Interviewer: The target is a bacterial aspartate kinase: MSGKIECGGLTRRENLVLVELRGFAPLAGHRRNVLKRFGDYAIPLCYLTVGWDADDAENLSICLSRADLERAEPLLAMLSTEIAPRRVVTWHPVTILTVYGPHFLERYGLANEFIATLADHRLTVLSICSSVNSVSFVVHERDVETTVHALSERFNWPD

The starting minibinder is: MIYELRRTVKTLSELGDVLDAFIDEVLEEVDDPSDYQVSVDFDPSDGFQKVEIAGVSRSDLRRR

Backbone model:
């Protein structure tokens, strides 16, 4: 028996850009404005997280295709001015790795097990989110194969 | 705790409305917003953006 944790699948979404808008005023409609402007520019998103710092400042992380980055650059400049975040960080190329589990509802600590596995291999996780049925990681695209290999030592999935 | 909503939206502006309402409900229920993260999972299918919106405690992500 391998002792590996059984998962329902692993998917990859490659050739992406991660943009973080960090430390902006909450409740000022900024997150809706970001979404509206990306919609107006017809730029699809494939990842979105919202979080808050201890001082209640808001943080937004998004992923878009690297093919759309040039079109997005004037939009991001405009948003940086309008929102006045403390920090804007852009990473590319990045990949979203998503692990699905039939049993994620029953294991609230599963994301921690993924994080610990990657830390043991000194792999950088740029962003992470979890739902009841999945955990998604954003990693540098150059690290994808090493990351998948590291995860396969602890986790098992079809395909 | 974990809060979840599934919707089909046609535009990112519509997603923004749904997301704002979801976040308002989550933040009314929690003691410390900084312990929570809200995320949207996008289905890459054409035509409609199927979305799953989840609010998850960071403590639950790093659990014991």

Designer: Every structure and binding outcome here comes from computation, not from experiment.

Interviewer: What do R6Y, F42M and R63K do in the first round?

Designer: Predicted affinity holds about level, so the starting design remains the reference. Binder M42 keeps contact with target L45 and C46, trading Y47 and L48 for a backbone hydrogen bond with C46. Binder position 6 stays peripheral, and position 63 loosens against target Y108.

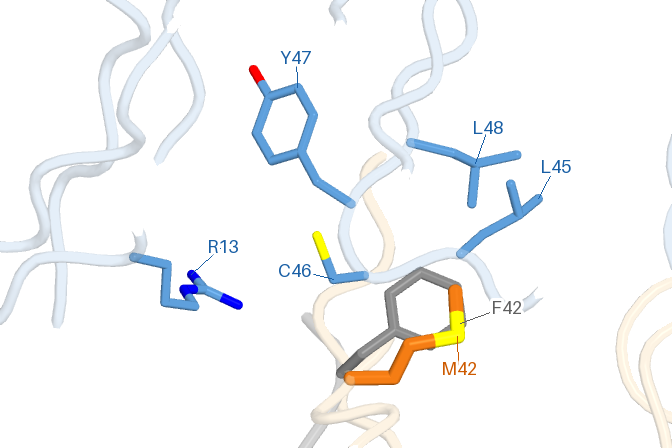
F42M beside target R13 and L45 to L48, with the old side chain gray, the new one orange and the target blue. Only one of the repeated predictions is pictured each time, with dashes for its possible hydrogen bonds; the discussion ignores those that don't recur across predictions.

Interviewer: And L15Q, L27M and F42E?

Designer: The design ranks far worse, and the model cannot place it reliably. Binder F42 lies against target L45 to L48, a largely nonpolar stretch where burying a charge is probably costly, though the other swaps may contribute.

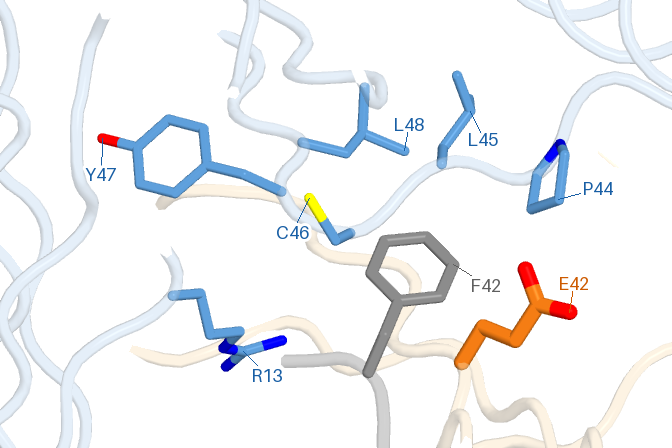
F42E overlaid on the earlier pose, near target L45 to L48.

Interviewer: What about D20W, I23P and A54P?

Designer: Predicted affinity falls sharply, with no dependable pose. In the reference, binder D20 forms salt bridges with target R31 and R32, which tryptophan cannot do. The prolines, lacking a backbone NH, may also disrupt the binder's helix and third strand.

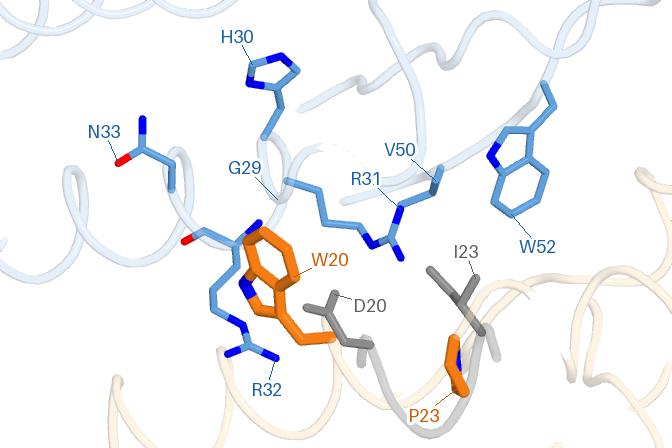
D20W and I23P overlaid on the earlier pose, near target R31, R32, V50 and W52.

Interviewer: Next come D41I and F42I.

Designer: This pair outperforms by a wide margin in silico and becomes the reference. Binder position 41 exchanges a salt bridge with target R13 for contact with Y47 and C129. Binder I42 rests on target L45 and C46, hydrogen-bonding to C46 backbone to backbone. Isoleucine favors strands and may suit this nonpolar surface, but neither swap is tested alone.

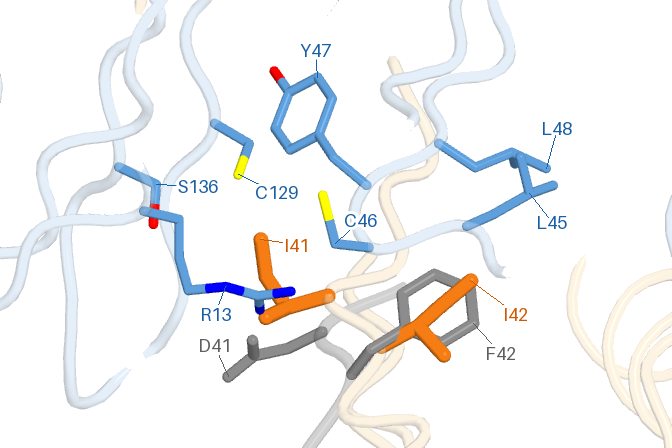
D41I and F42I near target R13, L45, C46, Y47 and C129.

Interviewer: How do L27N, V56A and R62G fare?

Designer: The modelled interface improves, and all three carry into the new reference. Binder G62 gains a backbone hydrogen bond to target N112, perhaps through added flexibility. Binder L19 and L61 settle against target R31 and S130 respectively. Meanwhile, binder position 27 lets go of target W52, and position 56 stays marginal.

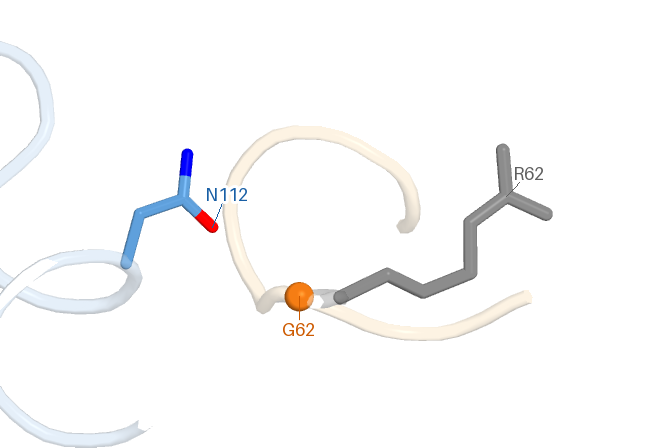
R62G beside target N112.

Interviewer: What happens with D17E and D20G?

Designer: The design is less likely to bind, by the model. Both binder positions lose their salt bridges, leaving only faint contact with target R31 and R32. Glycine removes a charge and tends to weaken helices, making it a plausible culprit.

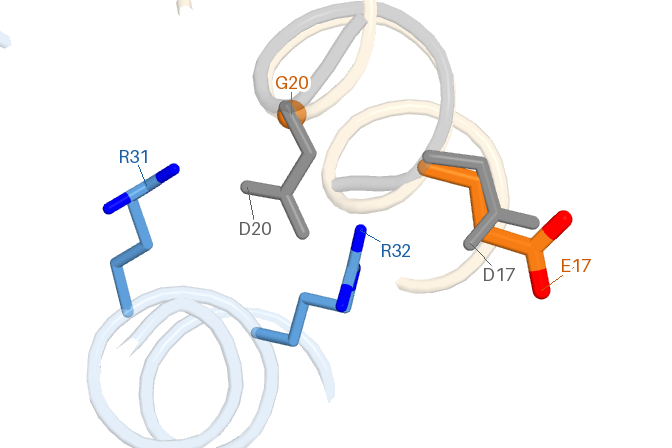
D17E and D20G facing target R31 and R32.

Interviewer: And E4R, P44M and L61I?

Designer: They rank far worse. Binder position 4 loses its hydrogen bond to the backbone of target V132, and binder M44 leaves the target's own P44. Binder I61 only grazes the target around S130, where leucine sits snugly, perhaps because it branches differently.

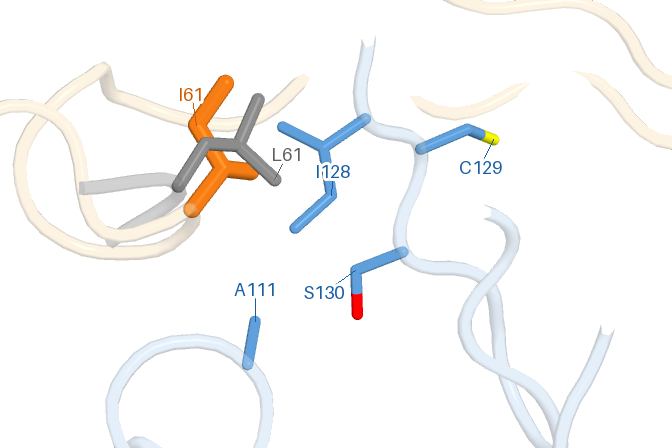
L61I near target A111, I128, C129 and S130.

Interviewer: The next round has L19G and D43Q.

Designer: It underperforms badly in silico, yielding no trustworthy pose. Binder L19 leans on target R31 in the reference, while binder D43 hardly reaches target R13. Glycine removes that leucine contact and may destabilize the helix.

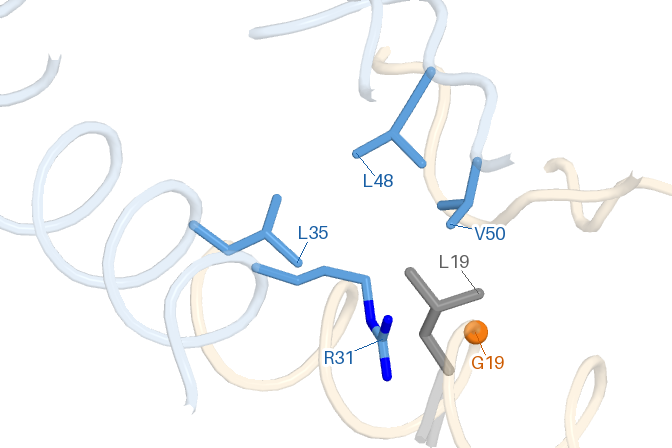
L19G overlaid on the earlier pose, near target R31, L35, L48 and V50.

Interviewer: What follows from L12S, L61Q and G62F?

Designer: The modelled interface deteriorates greatly. Binder L12 fits against target L35, F38, G39 and L45, a patch that small, polar serine scarcely reaches. Binder Q61 hydrogen-bonds to target S130, and binder F62 trades the bond to target N112 for contact with A111 and I115. These gains apparently fail to compensate.

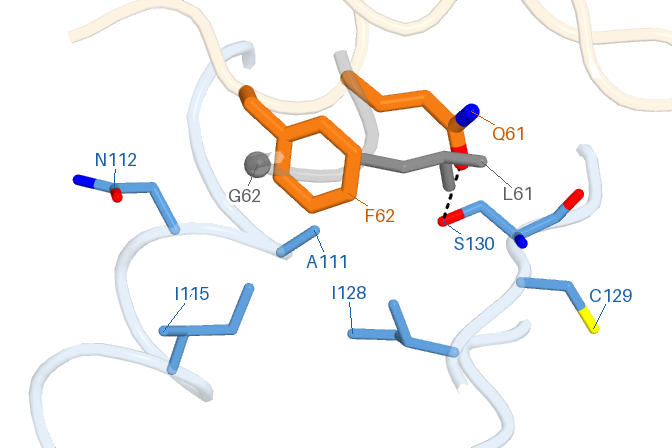
L61Q and G62F near target A111, N112, I115 and S130, with the old binder overlaid on the new pose.

Interviewer: How about D20N, I42A and P44S?

Designer: Predicted affinity drops steeply. Binder N20 hydrogen-bonds to target R31 and A28 but cannot form salt bridges. Binder A42 loses target L45 and the backbone pairing with C46, and binder S44 loses target P44. Both charge pairing and nonpolar contact shrink, so the cause is unresolved.

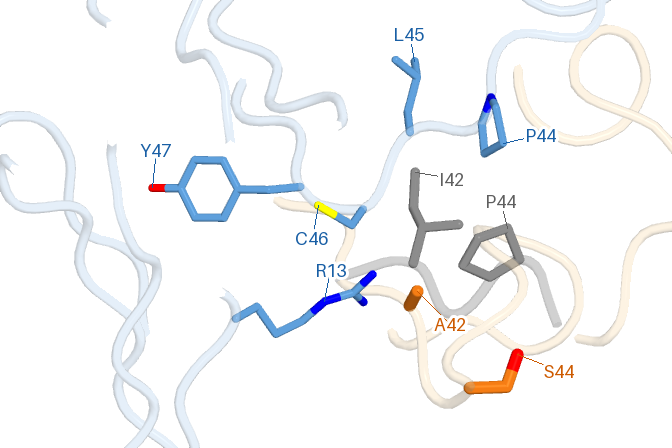
I42A and P44S near target R13, P44, L45 and C46.

Interviewer: And L12F with L19A?

Designer: The variant ranks far worse, with its placement uncertain. Phenylalanine at binder position 12 may be too bulky for the patch around target G39, while alanine at binder position 19 offers target R31 little surface.

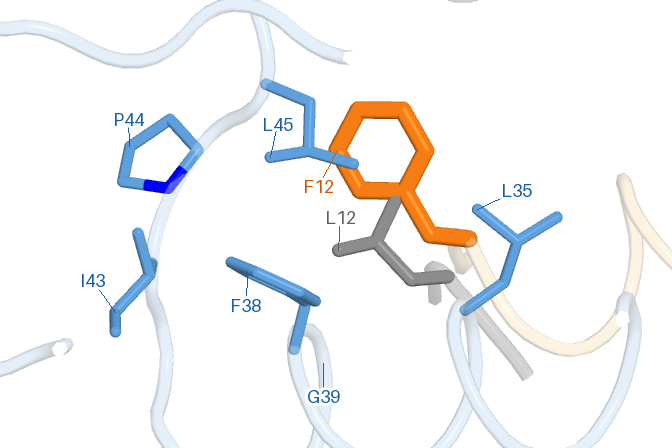
L12F near target L35, F38, G39 and L45.

Interviewer: What do E4S, D17E and D60E change?

Designer: The ranking hardly moves, and the reference stays. Binder S4 still touches target V132 without the hydrogen bond, suggesting that bond is dispensable. Binder E17 keeps the salt bridge with target R32 this time, and binder position 60 remains at the fringe.

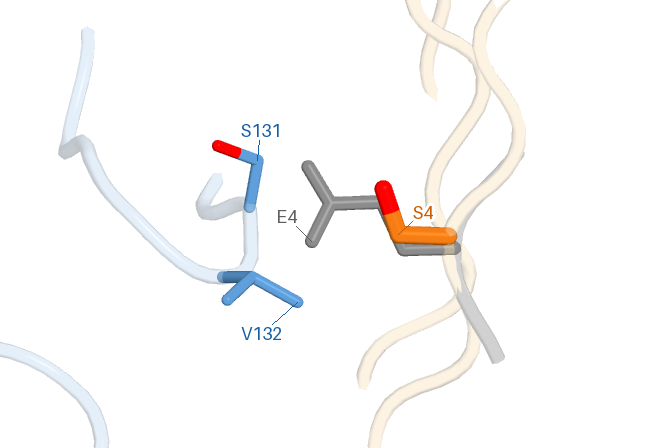
E4S beside target S131 and V132.

Interviewer: Now D20M, I23L and I41E.

Designer: Binding is far less likely, by the model, which finds no convincing pose. Binder position 20 loses its charge, and leucine reshapes the side chain that meets target R31 and W52. Glutamate at binder position 41 puts an acid where isoleucine covers target Y47 and C129. Any of these could matter.

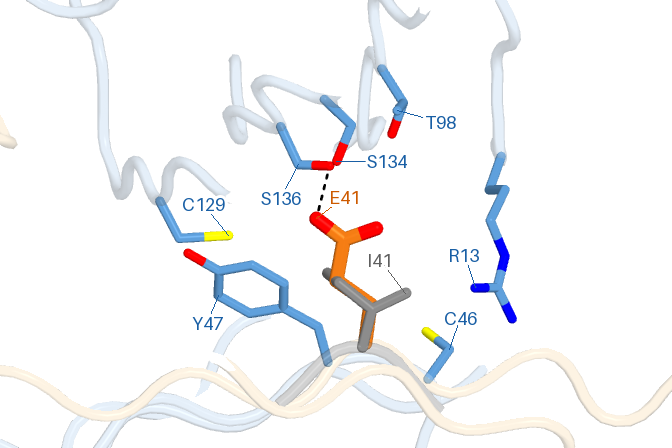
I41E near target R13, Y47 and C129.

Interviewer: What about V38A, S39E and E52D?

Designer: They underperform heavily in silico, without a reliable pose. Binder V38 pairs its backbone with target V50 and touches W52, and alanine probably supports that strand less well. Binder E39 may crowd target C129, and shortening binder E52 risks its hydrogen bond to target S131.

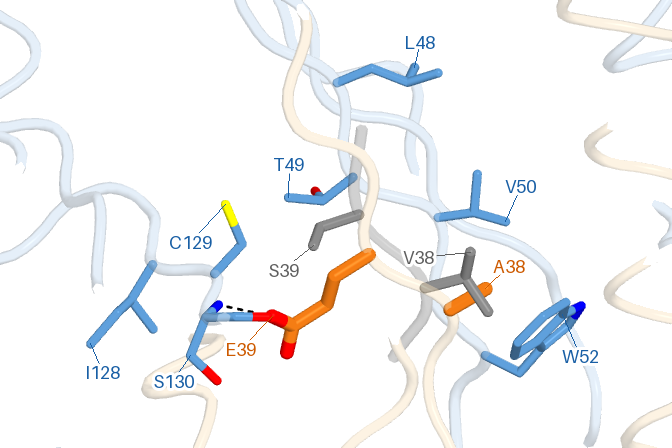
V38A and S39E near target V50, W52 and C129.

Interviewer: And L12H, L15I and I23F?

Designer: The ranking plunges, and no clear pose emerges. Histidine brings a polar ring to the nonpolar patch around target F38. Phenylalanine may crowd target R31 and W52, while binder position 15 has little target contact to lose.

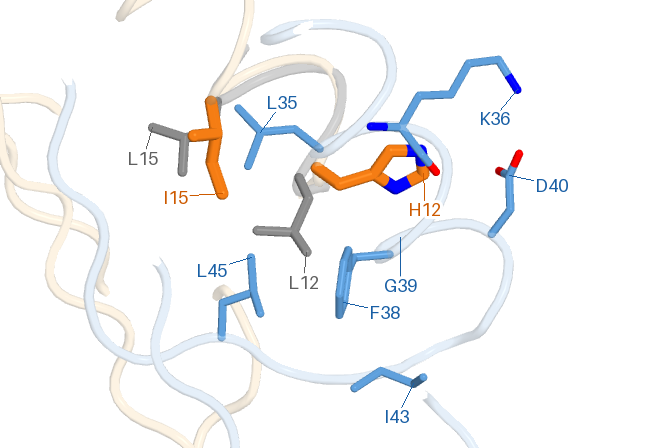
L12H and L15I overlaid on the earlier pose, near target L35, F38, G39 and L45.

Interviewer: How do P33I, S34R and E52D turn out?

Designer: Predicted affinity rises, making this the reference. Binder I33 keeps contact with target W52. Binder R34 shifts from target D53 to W52 and A54, hydrogen-bonding to the latter's backbone, so its longer reach may help. Binder D52 loses the bond to target S131, which suggests the earlier setback with E52D owes more to V38A or S39E.

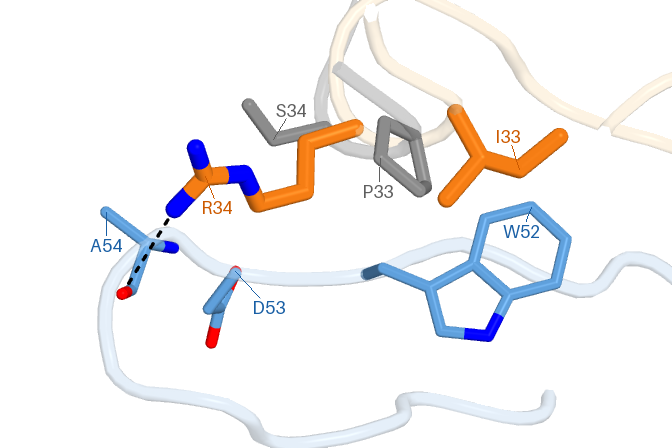
P33I and S34R near target W52, D53 and A54.

Interviewer: What about D17E, G55A and R63L?

Designer: The design ranks about the same, so the swaps are not kept. Binder E17 touches target R32 without a salt bridge, binder L63 gains target I128, and position 55 makes no lasting contact. Binder R58 loses its hydrogen bond to target W52. These changes may offset one another.

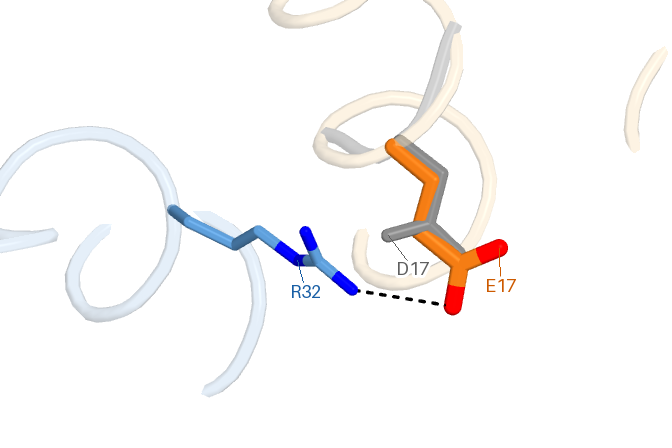
D17E beside target R32.

Interviewer: Which design is best overall?

Designer: The one combining L27N, P33I, S34R, D41I, F42I, E52D, V56A and R62G. It ranks far better than the start, and its predicted interface is confident.

Its sequence is: MIYELRRTVKTLSELGDVLDAFIDEVNEEVDDIRDYQVSVIIDPSDGFQKVDIAGASRSDLGRR

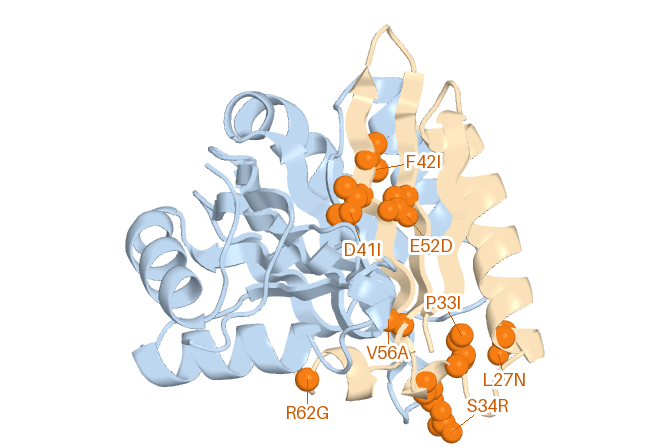
The final complex, with the target pale blue, the binder pale orange and changed side chains as orange spheres.

Interviewer: What does this target want from a binder?

Designer: The predictions favor a strand whose binder positions 38, 40 and 42 pair with the backbone of target V50, L48 and C46. Isoleucines at binder positions 41 and 42 suit the surface from target L45 to Y47.

On the binder's helix, they favor L12 against target L35, F38 and L45, L19 and I23 against target R31, and D20 paired with target R31 and R32. Binder position 17 accepts either acid. In the loops, the best design puts binder I33 and R34 against target W52, L61 against target S130, and G62 beside target N112.

Because swaps come in groups, individual preferences are inferences. Still, the predictions argue against removing the charge at binder position 20, placing acids at 39, 41 or 42, shrinking 19, 38 or 42, putting polar or aromatic residues at 12, and introducing proline or glycine into the helix.